# Side-chain replacements in a minibinder for a mycobacterial HIT domain protein

A tryptophan in a helix near the N terminus was the most distinctive residue on this face of the target, a HIT domain-containing protein from Mycobacteriaceae. The face also included a helix of mixed hydrophobic and acidic residues and a strongly acidic loop.

Target sequence: MTHVWGQAGENVGGGLIRTEQRLTGCSTCGFTLWTPVAALSVSQAGLYDDARFPGRLIVSLNEHVEHFDQADPHLLASFMSDLQEASLVLRKMANVERVNIAMLGNKEPHLHAHVIPRRVEDDNYGLSPWENAAPHSRLTSADQTIFVDLLKHGFAEVGRSTQAITS

Starting minibinder, 80 residues: NIDDMTYDELLKKADKILKKFRGKKGYWLKIARIQYSFKSQSKDSSDEDKLAAAKEVLKELEELLEELEEEEEEEEEEKQ

In silico complex, binder last:
Amino acid sequence: MTHVWGQAGENVGGGLIRTEQRLTGCSTCGFTLWTPVAALSVSQAGLYDDARFPGRLIVSLNEHVEHFDQADPHLLASFMSDLQEASLVLRKMANVERVNIAMLGNKEPHLHAHVIPRRVEDDNYGLSPWENAAPHSRLTSADQTIFVDLLKHGFAEVGRSTQAITS
Amino acid sequence: NIDDMTYDELLKKADKILKKFRGKKGYWLKIARIQYSFKSQSKDSSDEDKLAAAKEVLKELEELLEELEEEEEEEEEEKQ
């Protein structure tokens, strides 16, 4: 059973953060996000629970596309714009120096990207996220809550700026 | 004095303090909690509420900076 937060930001007083939950996995392969934080134009973003890189995201295409080279070019352009938005959200977090983006898919054949915040104090900062990395570990429940809320707020904030420009 | 600073002055000083934590292990979560507290406030808040929030951020960051400076002083003493 999978719970996925749906589209729209969450309303928080004068900040329009709107949380809608959609319980949908990919109808073709079952891929779904465990901890959704935002619905984007053609994708969904979720927290990937990795204490090595707190705030690490998965951005998953809504449509089932297995290989990057099979994506419609216009769909792919929208997906890249979604990744740009996710990168900006992480860059606005305190102490985030770089954002790394990777598309793998060896284990889950549904187009998605890892969006990984990099901090100077990371043990492997000068290397890729996977070189000399500490063993994977999870955030505490309290820390996960903080990062989920920060991410939801960040996507709502960036979405308001984007909407103001198009208005 | 914090009570005499403008909103912009408060946030600029907060940004300067944040830079002192660059590369300092053990502080990024505490900073994330301060950032979360500030960002949770409504964008429709009054100017007074926004000013008060900025003062609280700066106060919390200054307290955290004192903690960092104490740790660094203790580490320097232990290495001598």

Every structure and every effect on binding described here came from computation, not experiment.

In the starting model, the binder's second helix lay against the target helix bearing Asp143, Ile146, Phe147, Asp149 and Leu150. The preceding binder loop, carrying Arg22, Gly23 and Lys25, met target Glu97 and the acidic loop around Glu121. Each variant was built on the working design, meaning the best one up to that point.

## Variant 1: G23R

Binder Gly23 made a backbone hydrogen bond to target Glu121. Owing to G23R, the predicted complex weakened, and the replacement was dropped. The variant could not be placed on the target with confidence, so its contacts offered no explanation. Glycine allows backbone angles that other residues resist, and the loop may have needed that freedom.

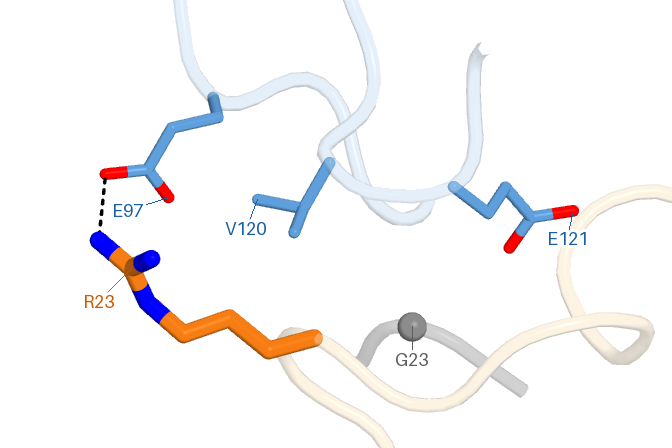
G23R near target Glu97, Val120 and Glu121, with the old residue in gray, the new side chain in orange and target residues in blue. Here and below, any dashes link polar atoms that lie close in one sampled model; the discussion ignores those that don't recur across predictions.

## Variant 2: D44T

Binder Asp44, in the loop after the second helix, had no persistent contact with the target. Relative to the working design, D44T seemed to leave modelled complex formation unaffected, and it was not kept. Threonine found no partner either, which probably explained the indifference.

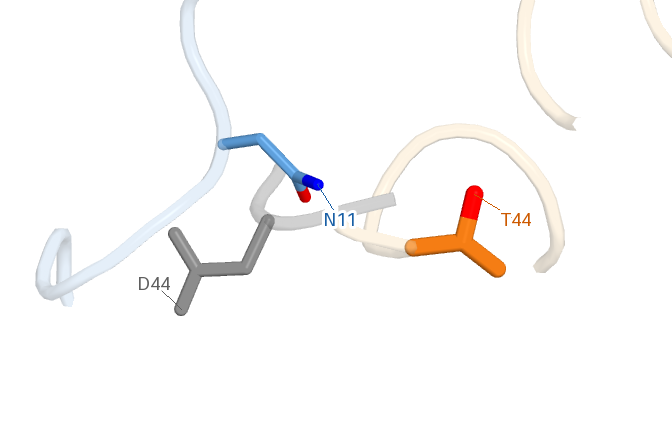
D44T with target Asn11, the old binder superimposed on the new pose.

## Variant 3: W28R and K39M

On the binder's second helix, Trp28 rested against target Pro54 and Phe147, while Lys39 touched target His153 and paired with Glu157. Following W28R and K39M, the target was predicted to be bound far better, and this variant became the working design.

Arg28 kept the Pro54 contact, lay against target Arg119, hydrogen-bonded to the backbone of Ala51 and Arg52, and formed a salt bridge with Asp122. Met39 lay across target Asp149, Leu150 and His153. The whole binder also shifted, bringing its Leu18 onto target Trp5, Leu29 onto Pro54 and Ala32 onto Phe147. Arginine suits carbonyls and carboxylates, and methionine suits a partly nonpolar helix face, but the gain could not be divided among the two replacements and the new pose.

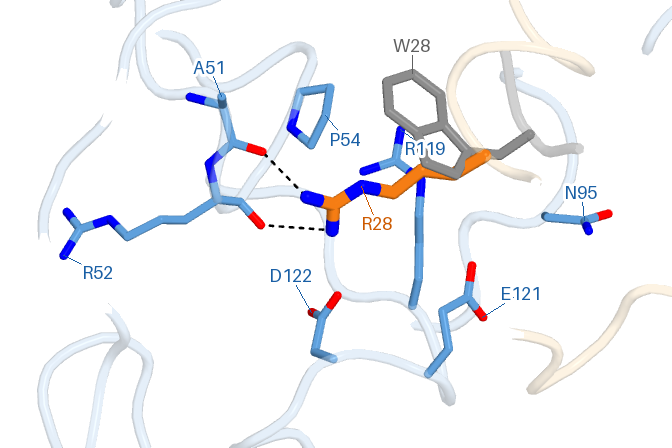
W28R among target Ala51, Arg52, Pro54, Arg119 and Asp122.

## Variant 4: A32Y

Binder Ala32, midway along the second helix, set its methyl group against target Phe147. A32Y was flagged in the calculation as probably far looser than the working design, so alanine stayed.

The tyrosine reached target Met93, Ala94, Arg119 and Phe147, hydrogen-bonding to Arg119 and the Ala94 backbone. Its neighbours paid for this: binder Leu29 left Pro54, while Arg28 and Gln35 lost their bonds to the backbone of Ala51 and Ala94, respectively. Arg28 also sat close to the like charge of Arg119. The ring apparently disturbed more than it contributed.

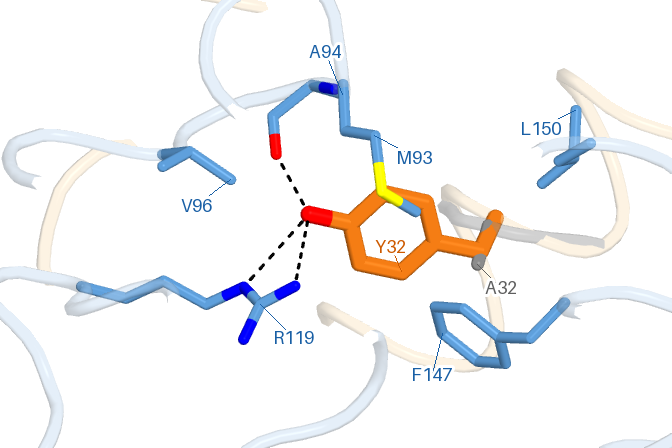
A32Y with target Met93, Ala94, Arg119 and Phe147.

## Variant 5: R22L and Y36K

In the binder loop, Arg22 paired with target Glu97 and leaned on Val120. On the second helix, Tyr36 covered target Ile146, Asp149 and Leu150, with a hydrogen bond to Asp149. Computed against the working design, R22L with Y36K came out strongly negative for binding, and both were discarded.

Lys36 kept the same neighbours and formed a salt bridge with Asp149, but Leu22 touched only target Asn95. The Glu97 pairing disappeared, as did the bond from binder Gly23 to Glu121 and the contact of Met39 with Leu150. A loosened loop was a plausible cause, though the lysine may have contributed.

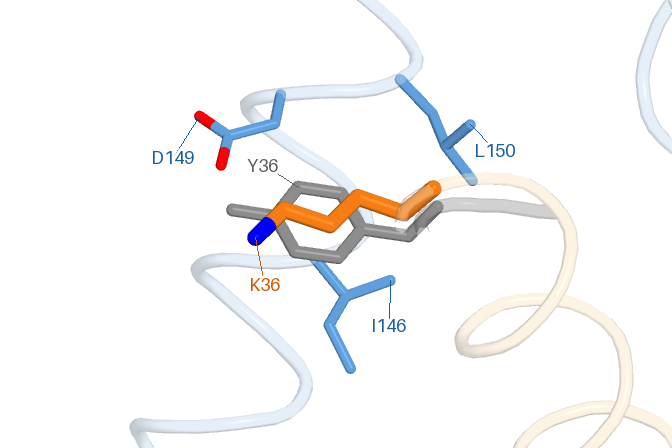
Y36K beside target Ile146, Asp149 and Leu150.

## Variant 6: L18Y and Q35H

Leu18, on the binder's first helix, touched target Trp5 and Ala94. Gln35, on the second, hydrogen-bonded to the backbone of target Val4 and Ala94 and lay against Val4, Trp5 and Leu150. With L18Y and Q35H, the modelled complex weakened greatly, and neither was retained.

Tyr18 gave up Trp5 and bonded to the backbone of target Asn95, while His35 merely grazed Lys92, Met93 and Ala94. Binder Asp15 lost its hydrogen bond to Trp5, and Met39 slipped off Asp149 and Leu150. Together the replacements seemed to undo the hold around the target's tryptophan.

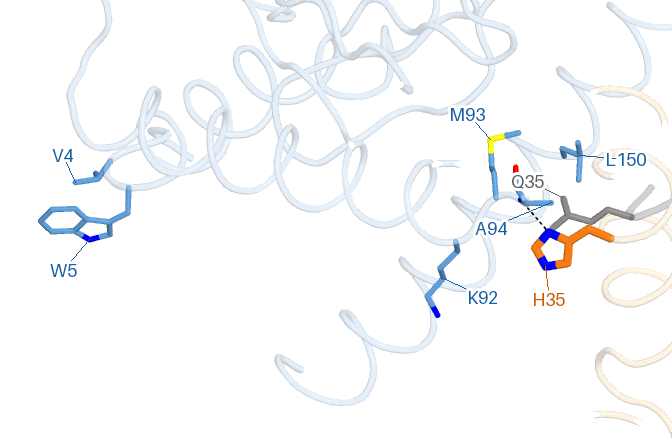
Q35H with target Val4, Trp5, Lys92, Ala94 and Leu150.

## Variant 7: Y36H

Binder Tyr36, lying over target Ile146, Asp149 and Leu150, was next replaced alone. Relative to the working design, Y36H was predicted to favor complex formation, and it was carried forward with W28R and K39M.

Histidine touched the same residues and kept the hydrogen bond to Asp149. The only new feature was the approach of binder Arg28 to the like charge of target Arg119, so the contacts did not explain the gain. Perhaps the smaller ring sat more comfortably between the helices.

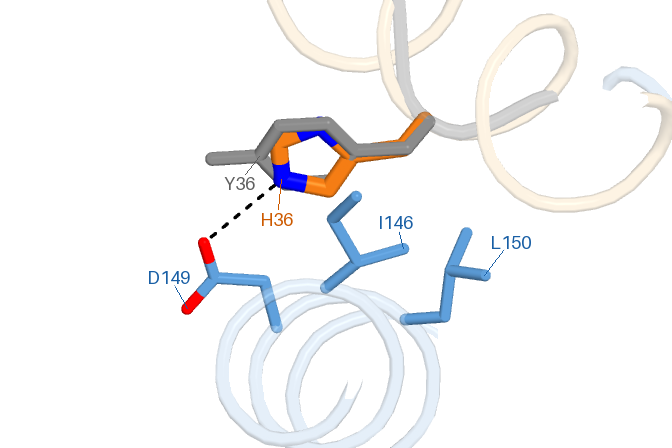
Y36H against target Ile146, Asp149 and Leu150.

## Variant 8: R28V and H36Q

Binder Arg28 now touched target Pro54 and Arg119 and bonded to Asp122 and the Arg52 backbone, while His36 bonded to Asp149. Following R28V and H36Q, the target was expected to be bound less well, and the working design stood.

Val28 retained the packing but neither polar bond, and binder Leu29 picked up target Asp143. Gln36 reproduced the histidine's contacts. Either the lost arginine bonds or the lost ring could have mattered, and this pair alone could not distinguish them.

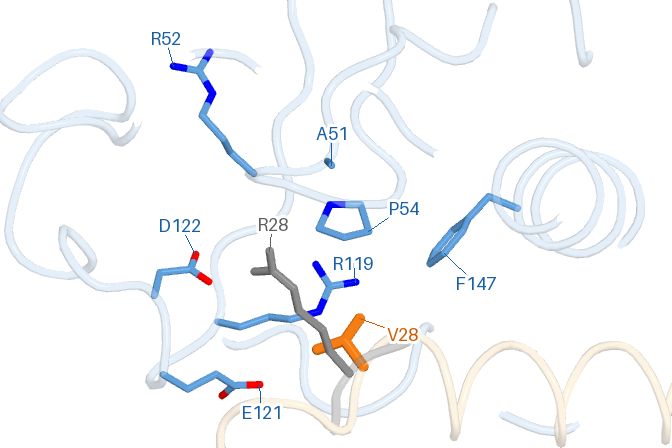
R28V near target Arg52, Pro54, Arg119 and Asp122.

## Variant 9: A32Y

With His36 in place, binder Ala32 still touched target Phe147. In this background A32Y was predicted to be looser than the working design and was set aside. Tyrosine made its earlier contacts and added target Leu150, but binder Leu29 again left Pro54, Gln35 lost its Ala94 bond, and Arg28 no longer rested on Arg119. Crowding of the neighbours remained the likely cost.

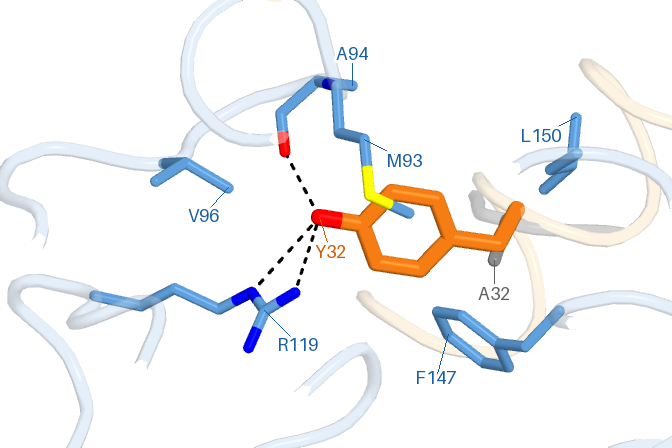
A32Y with target Met93, Ala94, Arg119, Phe147 and Leu150.

## Variant 10: A32Y and K79Q

This variant replaced binder Ala32, facing target Phe147, and Lys79, a third-helix residue with no lasting target contact. Compared with the working design, the computed outcome was negative for binding, and the pair was dropped.

Gln79 engaged nothing consistently, while Tyr32 sat as before and binder Leu29 again lost target Pro54. Binder Gln35 kept its bond to Ala94 this time, suggesting that the tyrosine's cost did not depend on breaking it.

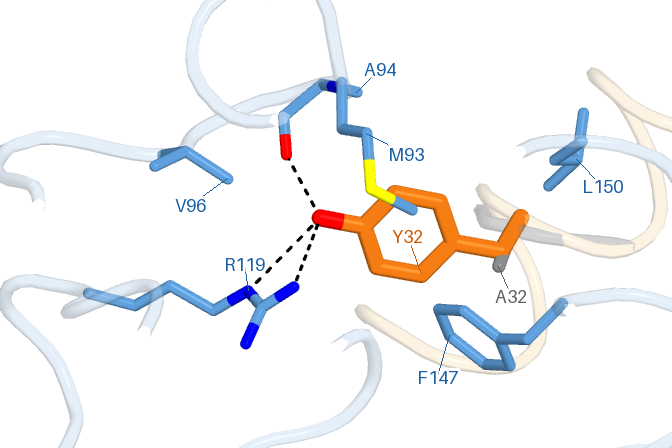
A32Y among target Ala94, Val96, Arg119 and Phe147.

## Variant 11: L18I and A32Y

Binder Leu18 lay against target Val4, Trp5 and Ala94, and Ala32 against Phe147. With L18I and A32Y together, the predicted complex held about as well as before, and the working design was unchanged.

Ile18 kept Trp5 and gained a backbone hydrogen bond to target Asn95, while Tyr32 made its usual contacts. Binder Gln35 lost its Ala94 bond, and both it and His36 left Leu150, but Leu29 stayed on Pro54. The isoleucine may have let the binder settle in a way that accommodated the ring.

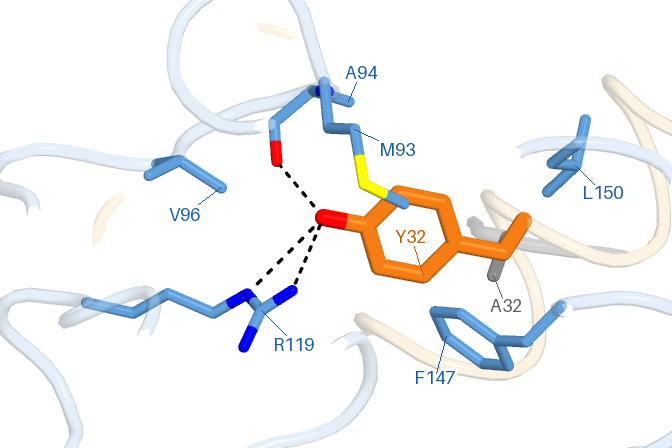
A32Y beside target Met93, Ala94, Phe147 and Leu150.

## Variant 12: H36R

Binder His36 lay over target Ile146 and Leu150 and hydrogen-bonded to Asp149. Relative to the working design, H36R seemed to disfavor complex formation in the model, so histidine stayed.

Arg36 formed a salt bridge with Asp149, but binder Met39 lost that residue and Gly23 lost its bond to target Glu121. New contacts from binder Leu29 to Asp143 and Gln35 to the Lys92 backbone evidently did not compensate. Shape probably mattered more here than complementary charge.

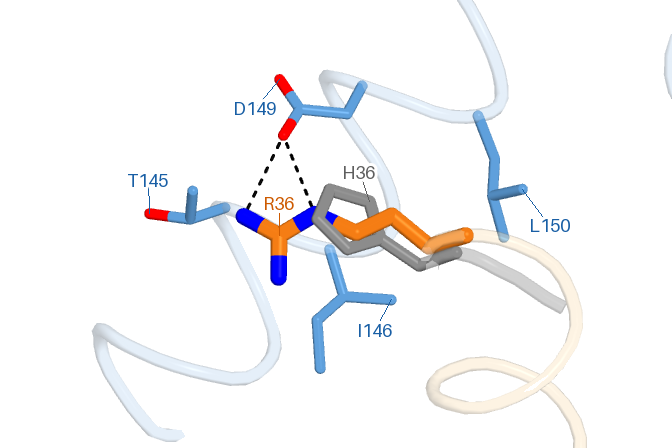
H36R with target Thr145, Ile146, Asp149 and Leu150.

## Variant 13: L29F

Leu29, early in the binder's second helix, touched target Pro54 and Phe147. L29F was flagged as probably indistinguishable from the working design in predicted binding and was not adopted. Phenylalanine kept both contacts and extended to target Leu139 and Asp143. There appeared to be room for a larger hydrophobic group, but little reward for it.

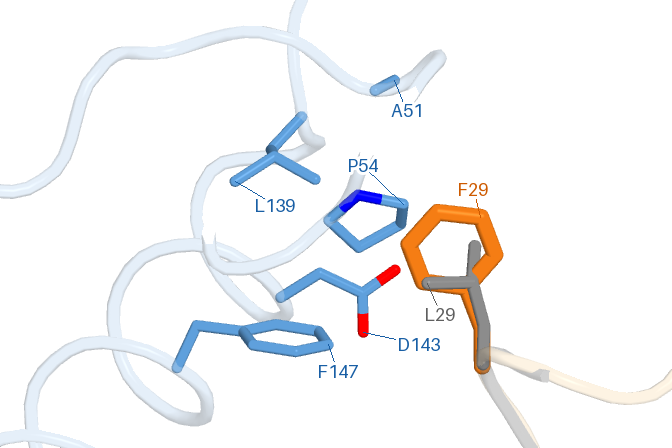
L29F among target Pro54, Leu139, Asp143 and Phe147.

## Variant 14: R22D

Binder Arg22 formed a salt bridge with target Glu97 and rested on Val120. Computed against the working design, R22D was negative for binding and was discarded. Asp22 only brushed target Asn95, and binder Gly23 lost its Glu121 bond. As in the leucine variant, removing the long cationic side chain seemed to release the loop from this acidic surface.

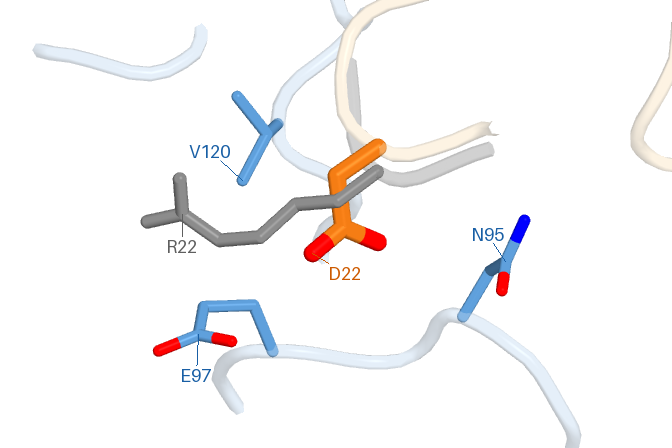
R22D near target Asn95, Glu97 and Val120.

## Variant 15: R28V

Binder Arg28, bonded to target Asp122 and the Arg52 backbone, was now replaced by itself. After R28V, the modelled complex remained about as strong as before, and the working design kept its arginine.

Val28 still touched target Pro54 and Arg119, while binder Leu29 gained Asp143 and Gln35 lost its Ala94 bond. The arginine's polar bonds therefore looked dispensable, perhaps because repulsion from Arg119 offset them. This pointed to H36Q, alone or in combination, as the liability in variant 8.

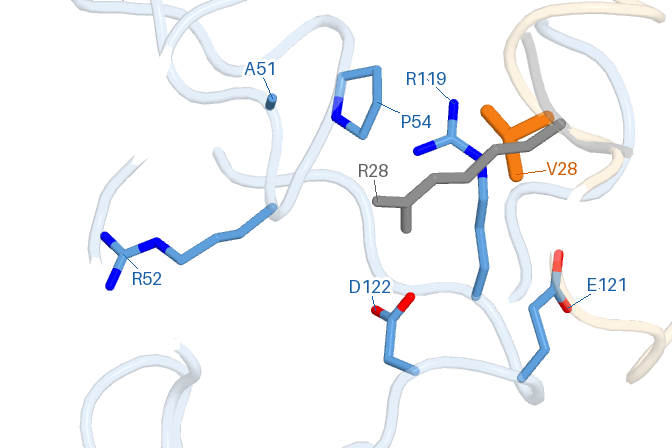
R28V with target Ala51, Arg52, Pro54, Arg119 and Asp122.

## Variant 16: I17V and L18I

On the binder's first helix, Ile17 had no regular target partner, whereas Leu18 touched Val4, Trp5 and Ala94. Following I17V and L18I, the target was predicted to be bound about equally well, and neither was carried forward.

Val17 stayed out of the interface, and Ile18 exchanged the Val4 contact for a backbone hydrogen bond to target Asn95. Binder Gln35 lost its Ala94 bond and, along with His36, its Leu150 contact. Gains and losses may simply have cancelled.

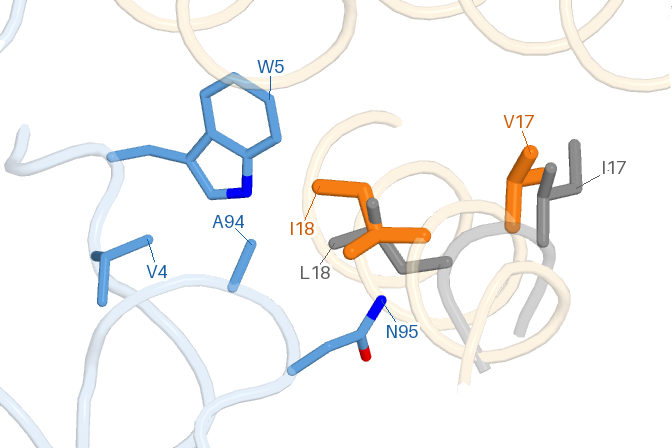
L18I and I17V with target Val4, Trp5, Ala94 and Asn95.

## Variant 17: A32Y and S40M

Binder Ala32 faced target Phe147, while Ser40, two turns farther along, made no stable contact. A32Y with S40M was computed to be looser than the working design and was not kept. Met40 scarcely reached target Asp149. Tyr32 took its familiar position, with binder Leu29 off Pro54 and the Gln35 bond to Ala94 broken, so the methionine apparently did not relieve the crowding.

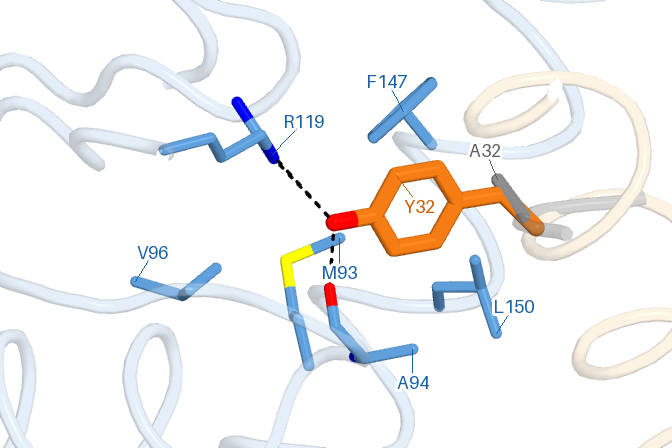
A32Y amid target Met93, Ala94, Val96, Arg119 and Phe147.

## The final design and what the target wants

The best design was variant 7, carrying W28R, K39M and Y36H. It was predicted to bind far better than the starting design, and its interface was modelled with confidence.

Final sequence: NIDDMTYDELLKKADKILKKFRGKKGYRLKIARIQHSFMSQSKDSSDEDKLAAAKEVLKELEELLEELEEEEEEEEEEKQ

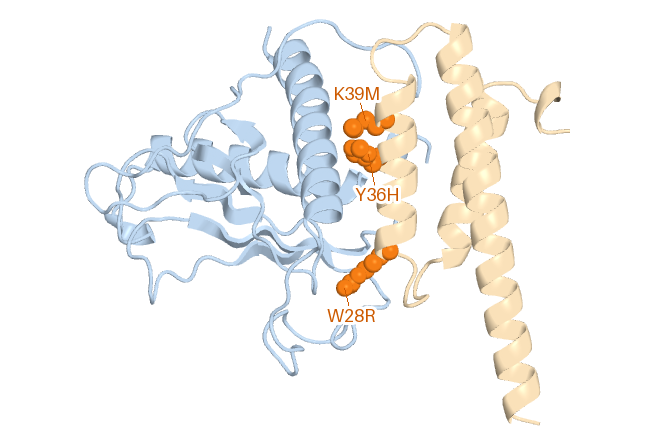
The final complex, with the target in pale blue, the binder in pale orange and the W28R, K39M and Y36H side chains as orange spheres.

The predictions favored a binder that engaged three regions of the target. Target Trp5 was enclosed by binder Leu11, Ala14, Leu18, Phe38, Val57 and Leu61, with Asp15 hydrogen-bonding to it and Gln35 bonding to the nearby backbone. Leucine or isoleucine served at position 18, whereas rings introduced at 18 and 35 together were strongly disfavored.

At the target's acidic surface, the models favored binder Arg22 for Glu97 and glycine at 23 for the backbone bond to Glu121. Binder Lys25 paired with Asp123 but was never varied. Position 28 accepted arginine or valine, both of which lay against target Pro54 and Arg119.

Along the target helix, the preferred binder had leucine or phenylalanine at 29, a small alanine at 32 over Phe147, and a compact histidine at 36 beside Asp149. The unvaried Arg33 paired with Asp143, and Met39, introduced only alongside Arg28, covered Leu150 and His153. The predictions argued against removing the positive charge at 22, putting arginine at 23 or 36, or putting tyrosine at 32, which at best broke even despite all the contacts it added.